The target is the bacterial RNA-binding protein Hfq.

Target sequence: MAEIIQDKFLNKLRKEQVQVSIFLINGIKLEGLIQAFDTYIIVLQNKNKEGAIIHQTIYKHAISTIVPIKPIKLEFEDS

Starting minibinder sequence: SPSNYDVDAMREFAREQLENYEDMDENLDRYLEEVYPGDEEERERVRREYREPAELQEEVYREVLAELS

Predicted complex (target, then binder):
């Protein structure tokens, strides 16, 4: 139920390439683009200090908030 | 058309997100001091970058709860 909506939210962020900040439950902030996700993890794409593309695997249970740079409206499917 | 299950799931999700945002709002300064103790510039950057987008996204979740109540 709520997990299905969470996946729709994550998929919208991925498809629309919305920049996000992900705050972990320990207060660490990660930032980047949602590259992929499954039941347990999110893969966040970012750049290191040298400007190279890196990918960070984040366990969903470690996440406190996902804050998109612009607001994301949740929509129902009608088809 | 949305089903009753889709509506309930949307409501549950929005409520859970608002609770998580409220917790972060209350604890952000403490977390920043713990995570970036020697980096005042980074703490300030994170506060600035969090506040406005977080408020906008919280409003989306509040609207969901108001419309689906």
């Amino acid at each position: 139920m709520a997990e299905i909506i969470q996946d729709k939210f994550l998929n919208k962020l991925r498809k629309e390439q919305v920049q996000v900040s992900i705050f972990l439950i320990n207060g660490i902030k990660l930032e980047g683009l949602i590259q992929a996700f499954d039941t347990y993890i999110i893969v966040l794409q970012n750049k290191n200090k040298e400007g190279a593309i890196i990918h960070q695997t984040i366990y969903k249970h470690a996440i406190s908030t996902i804050v998109p740079i612009k607001p994301i409206k949740l929509e129902f499917e009608d088809s | 058309s949305p089903s009753n299950y889709d509506v309930d799931a949307m409501r549950e999700f929005a409520r859970e997100q608002l609770e998580n945002y409220e917790d972060m709002d209350e604890n952000l300064d403490r977390y920043l001091e713990e995570v970036y103790p020697g980096d005042e510039e980074e703490r300030e950057r994170v506060r600035r970058e969090y506040r406005e987008p977080a408020e906008l996204q919280e409003e989306v979740y509040r609207e969901v709860l108001a419309e689906l109540s």

All structures and outcomes here are computed predictions of the binding interface, not measurements.

## Trial 1: M24L, V35S, V46D

The starting design is the first template, the best design so far. Its M24 in helix 1 and V46 in helix 2 both rest on Hfq F23. V46 also touches Hfq K29, while V35 only grazes Hfq N26, G27 and I28.

The predicted verdict is strongly destabilizing for binding. No reliable bound arrangement emerges. Putting aspartate against an aromatic ring is a plausible cause, though the replacements are not tested separately.

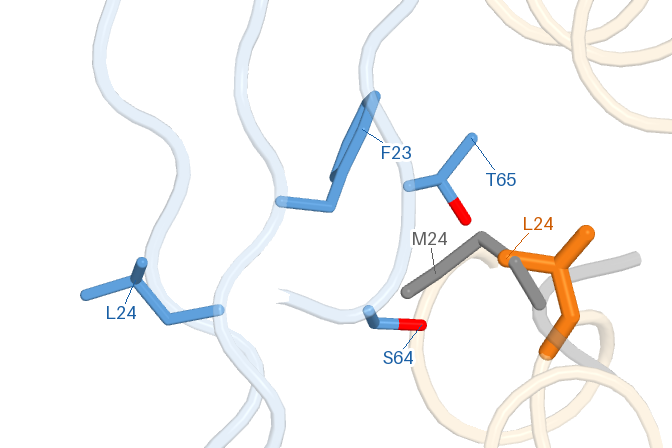
M24L near Hfq F23, S64 and T65, with the old side chain gray, the new one orange and target residues blue. These views use one predicted model apiece and draw its polar contacts as dashes; the text follows the consensus of the predictions, so the two can differ.

## Trial 2: E16D, L56K, Q57W

Binder E16 brushes Hfq A2. In helix 2, L56 lies against Hfq P71, and Q57 touches Hfq P68 and hydrogen-bonds to the backbone of I72.

Against the template, this variant loses heavily on predicted affinity. Its placement is uncertain, but bulky tryptophan may be unable to reproduce the glutamine's hydrogen bond.

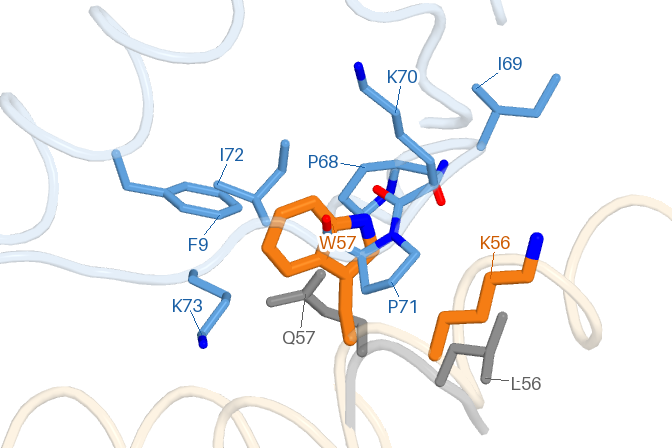
Q57W and L56K laid onto the template's pose, near Hfq P68, P71 and I72.

## Trial 3: D6E

Binder D6, early in helix 1, sits against Hfq F76.

In this binder, D6E boosts predicted binding, and the variant becomes the template. E6 keeps the F76 contact and adds a salt bridge to Hfq K8. The extra methylene probably helps the side chain reach the lysine, and glutamate also suits a helix better than aspartate.

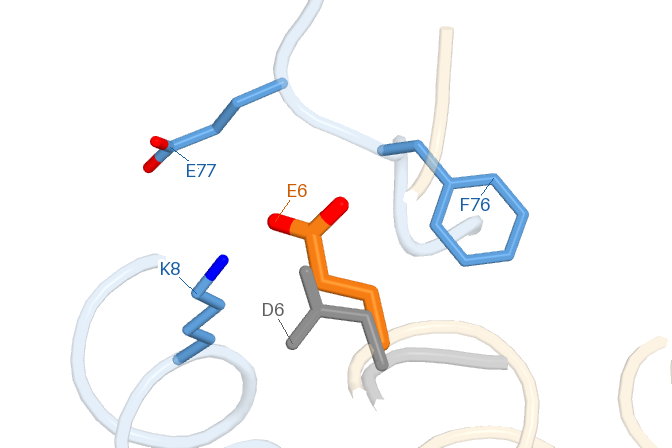
D6E with Hfq K8, F76 and E77.

## Trial 4: A9I, F13Y, E49Q

In helix 1, A9 meets Hfq M1 and I5, and F13 nestles among Hfq I5, Q6, F9 and L74. In helix 2, E49 forms a salt bridge with Hfq K29, although it also lies near the like-charged Hfq E31.

This mutant looks like a large step backward in predicted binding, and the model cannot place it confidently. Isoleucine could crowd a tight spot, tyrosine could bury a hydroxyl, and glutamine gives up the charge pairing.

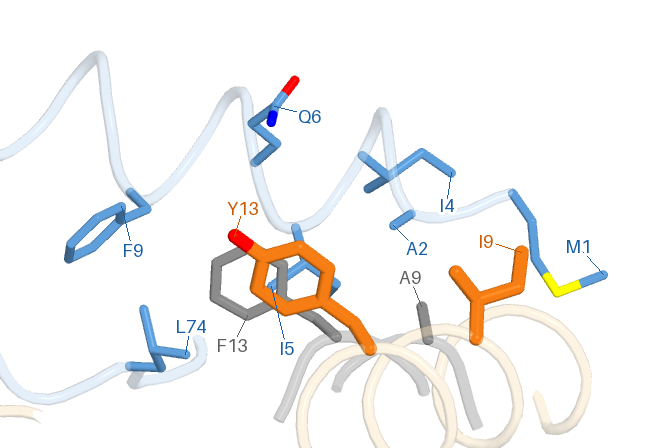
F13Y and A9I near Hfq M1, I5, Q6, F9 and L74.

## Trial 5: M24L, R30E, E58M

Binder M24 rests on Hfq F23. Neither R30 in helix 1 nor E58 in helix 2 makes lasting contact with the target.

Applied to the template, these replacements favor predicted binding, and all are carried forward. L24 touches Hfq T65 as well as F23. Binder N20 gains a backbone hydrogen bond to Hfq T65 and Q57 gains contact with Hfq I72, while P53 leaves Hfq V67.

Leucine may fit more snugly than flexible methionine, but E30 and M58, still without steady contacts, could help indirectly. The collapse in trial 1 now seems more likely to involve V35S or V46D.

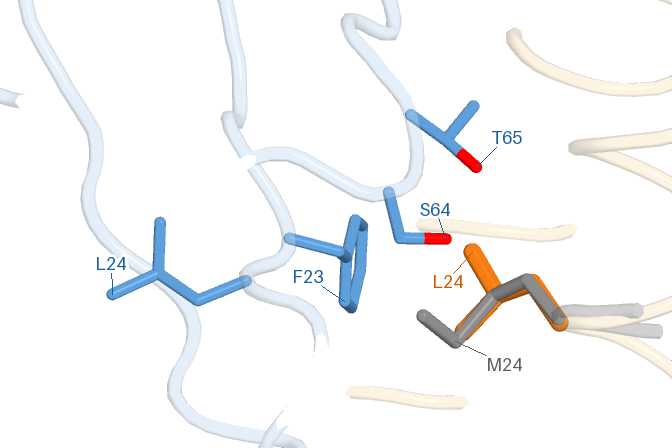
M24L with Hfq F23, S64 and T65.

## Trial 6: Y21F, L28E, E49R

Binder Y21, in helix 1, lies on Hfq T65 and V67 and hydrogen-bonds to the backbone of I66. L28 skims Hfq F23, and E49 pairs with Hfq K29.

The computed verdict is severely destabilizing for binding, with no dependable pose. Phenylalanine lacks the hydroxyl for that hydrogen bond, glutamate brings charge near F23, and arginine would face a lysine. Any of these could contribute.

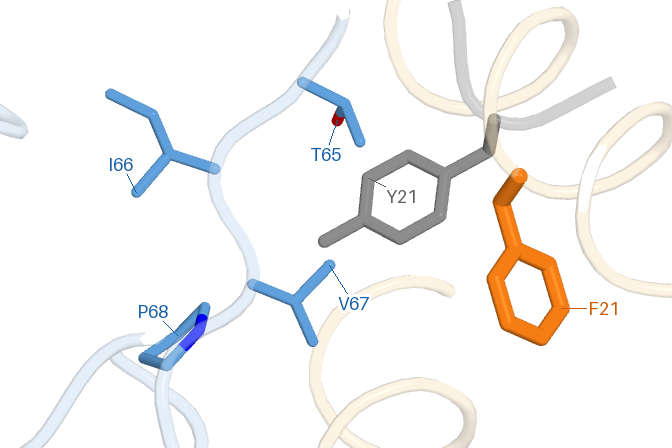
Y21F near Hfq T65, I66 and V67.

## Trial 7: Y31L, L56S

Binder Y31, in helix 1, touches Hfq G27, and L56 lies against Hfq P71.

Against the template, this variant wins on predicted affinity, and both replacements are kept. L31 reaches Hfq N26 as well as G27, and the smaller S56 still touches P71. Binder N20 loses its packing against Hfq S64 and its hydrogen bond to T65. Leucine may fit this target turn better than tyrosine, though the gain belongs to the pair.

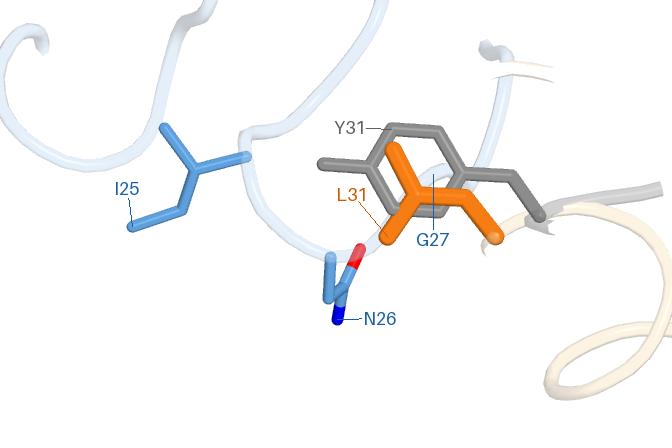
Y31L with Hfq I25, N26 and G27.

## Trial 8: A9K, Y21W, E49R

Binder A9 sits against Hfq I5. Y21 covers Hfq T65 and V67 while bonding to the I66 backbone, and E49 pairs with Hfq K29.

In this binder, the combination sharply reduces predicted binding and leaves the pose unresolved. Lysine is long and charged for a site beside isoleucine, and tryptophan cannot put a hydrogen-bond donor where tyrosine does. E49R, shared with trial 6, is also suspect.

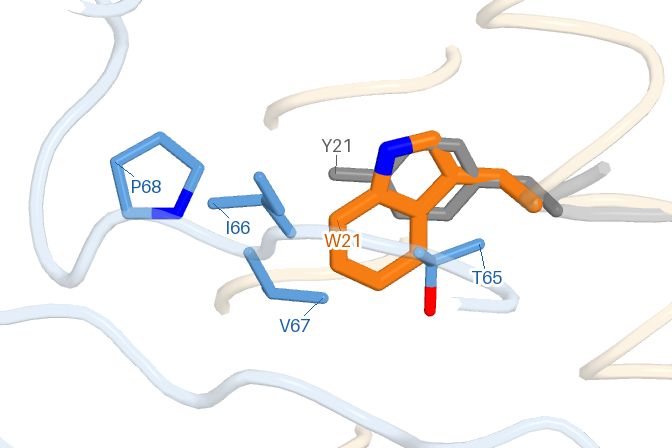
Y21W laid onto the template's pose, near Hfq T65, I66 and V67.

## Trial 9: L31T, V60F

Binder L31 contacts Hfq N26 and G27, and V60, in helix 2, contacts Hfq K73.

This mutant looks like a major step backward in predicted affinity. T31 keeps only G27, and binder V35 loses Hfq I28. Meanwhile F60 adds Hfq L74, and binder Q57 gains Hfq P71. Looser packing around G27 may outweigh those gains, but the contacts do not readily explain so large a drop.

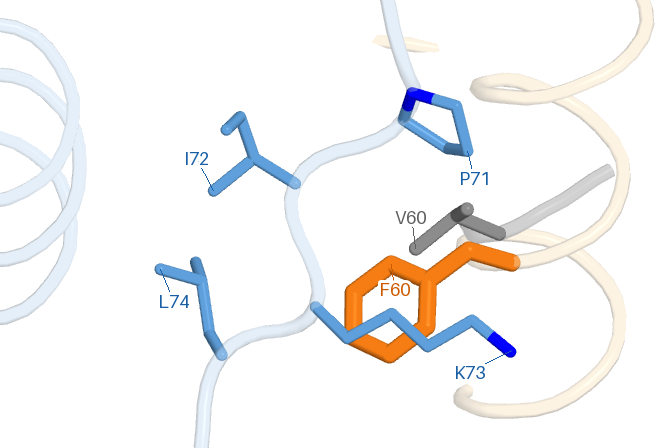
V60F with Hfq P71, I72, K73 and L74.

## Trial 10: P53A, A54Q, Q57L

In helix 2, P53 touches Hfq I69 and A54 grazes Hfq V67. Q57 lies against Hfq P68 and I72, bonding to the latter's backbone.

Applied to the template, this set strongly disfavors predicted binding, and no convincing complex forms. Leucine cannot make the glutamine's hydrogen bond, a possible link to trial 2. Removing proline may also reshape the helix.

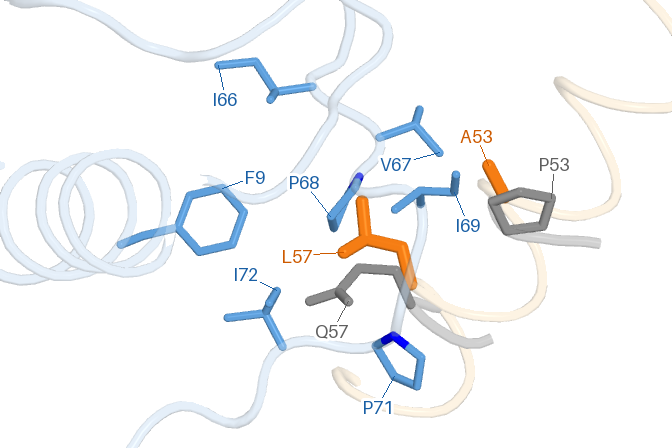
Q57L and P53A laid onto the template's pose, near Hfq P68, I69 and I72.

## Trial 11: Y5F, E16Q, L68F

Binder Y5 rests on Hfq M1 and I4, and E16 brushes Hfq A2. At the end of helix 2, L68 meets Hfq F76.

The predicted verdict is roughly neutral for binding, so the template stays. F5 and F68 keep the same partners, Q16 has no lasting contact, and binder F13 loses a contact with Hfq A2. Nonpolar surface seems sufficient at positions 5 and 68.

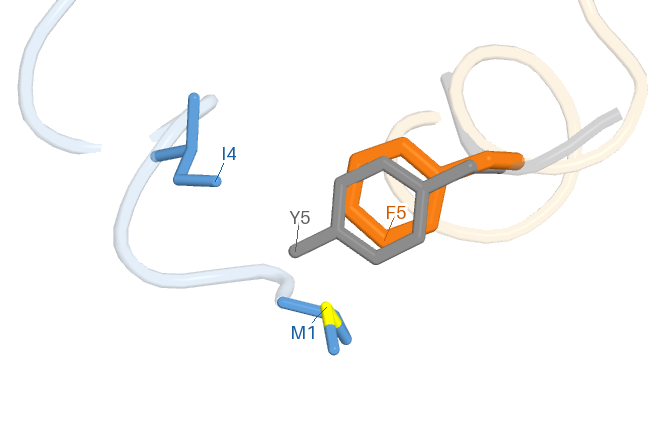
Y5F with Hfq M1 and I4.

## Trial 12: L24P

Binder L24, within helix 1, leans on Hfq F23.

Against the template, the L24P variant loses badly on predicted affinity, with no trustworthy pose. Here a single replacement is responsible. Proline lacks the backbone NH that a helix needs and has less reach than leucine or methionine, so it probably disturbs both the helix and the F23 contact.

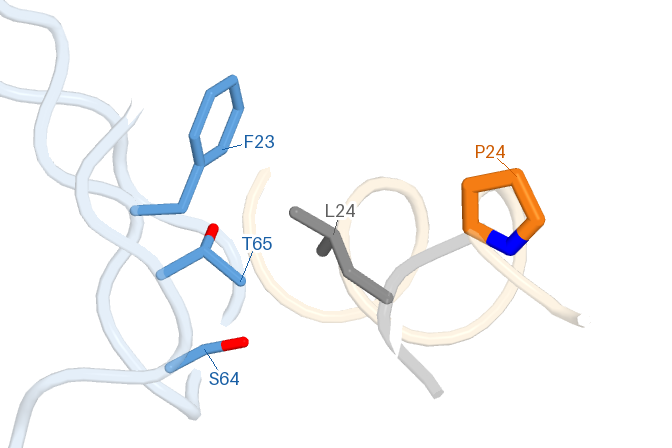
L24P laid onto the template's pose, near Hfq F23, S64 and T65.

## Trial 13: P2K, A9P, A54N

Binder P2, in the opening loop, touches Hfq F76. A9 meets Hfq I5, and A54 skims Hfq V67.

In this binder, these replacements greatly reduce predicted binding, and the model finds no settled placement. Proline at position 9 could distort helix 1 beside Hfq I5, although the other replacements may contribute.

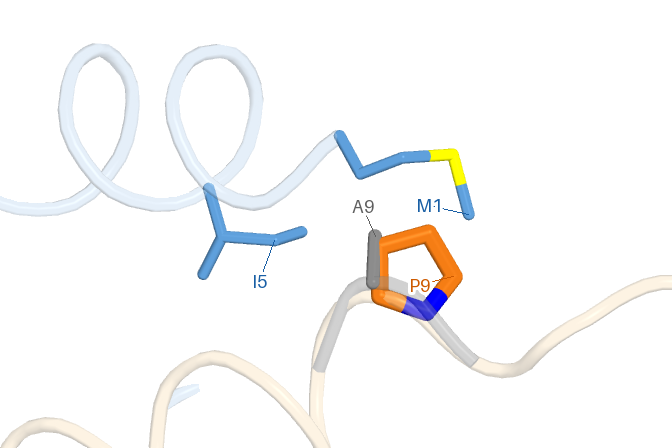
A9P laid onto the template's pose, near Hfq M1 and I5.

## Trial 14: E6M

Binder E6 lies against Hfq F76, and its earlier salt bridge to Hfq K8 is absent from the current template.

The E6M mutant looks like a wash for predicted binding, and E6 stays. M6 packs against K8 instead of F76. Binder P2, V7 and M10 also lose F76, while V60 gains Hfq I72 and V64 gains Hfq L74. These shifts may offset one another, and length may matter more than charge at position 6.

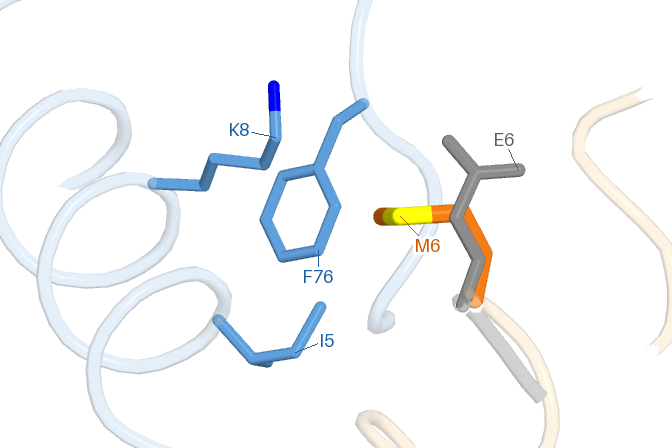
E6M with Hfq I5, K8 and F76.

## Trial 15: E12A, N20M

In helix 1, E12 touches Hfq A2, and N20 hydrogen-bonds to the backbone of Hfq S64.

Applied to the template, this pair is predicted to be about binding-neutral and is not kept. A12 only grazes A2, and M20 makes glancing contact with Hfq S64 and T65 without the hydrogen bond. Neither original interaction appears essential.

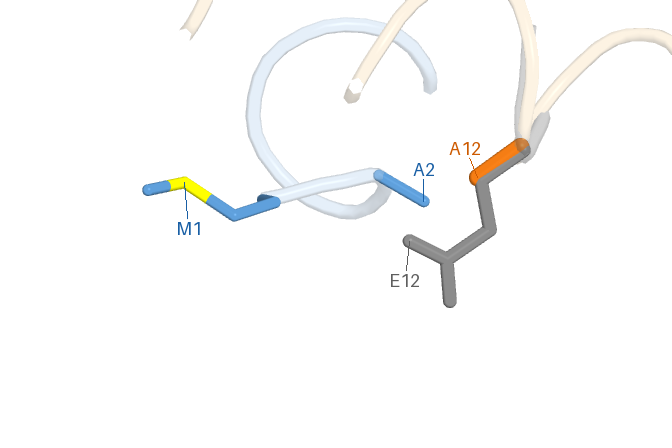
E12A with Hfq M1 and A2.

## Trial 16: E6Q, Y21P

Binder E6 touches Hfq F76, while Y21 lies on Hfq T65 and V67 and bonds to the I66 backbone.

The computed verdict is strongly destabilizing for binding, without a credible pose. Since position 6 tolerates uncharged methionine, Y21P is the likelier cause. It removes the ring and hydroxyl and puts proline inside a helix.

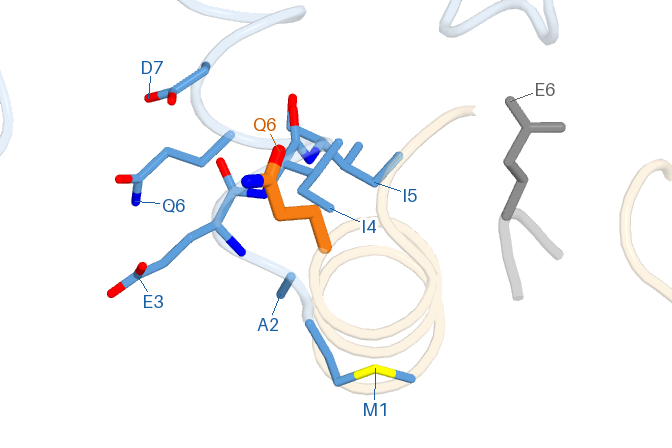
E6Q laid onto the template's pose, near Hfq I4, I5 and Q6.

## What Hfq wants from a binder

The best design is the template from trial 7, carrying D6E, M24L, R30E, Y31L, L56S and E58M. Its interface is confidently modelled, and its predicted binding is far better than that of the starting design.

Final sequence: SPSNYEVDAMREFAREQLENYEDLDENLDELLEEVYPGDEEERERVRREYREPAESQMEVYREVLAELS

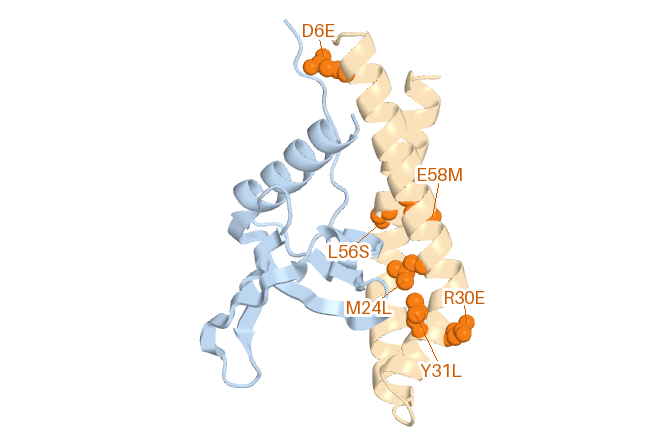
The final complex, with Hfq pale blue, the binder pale orange and side chains that differ from the start as orange spheres.

The predictions favor broad nonpolar packing. Binder A9, M10 and F13 cover Hfq I5 in the target's helix. L24, V46 and Y50 gather around Hfq F23, and P2, V7, M10 and L68 meet Hfq F76. Leucine at 31 suits the turn at Hfq N26 and G27, and at position 6 a longer side chain such as glutamate is favored over aspartate.

They also favor keeping binder Y21 and Q57 for their hydrogen bonds to the target backbone, and E49 opposite Hfq K29. Every variant altering these fares far worse in the models, though always with other replacements present. Binder positions 5, 12, 16, 20 and 68 appear more forgiving.

The clearest thing to avoid is proline within helix 1, isolated at position 24. More tentatively, the predictions disfavor extra bulk at position 9, charge against Hfq F23, and the pairing of threonine at 31 with phenylalanine at 60.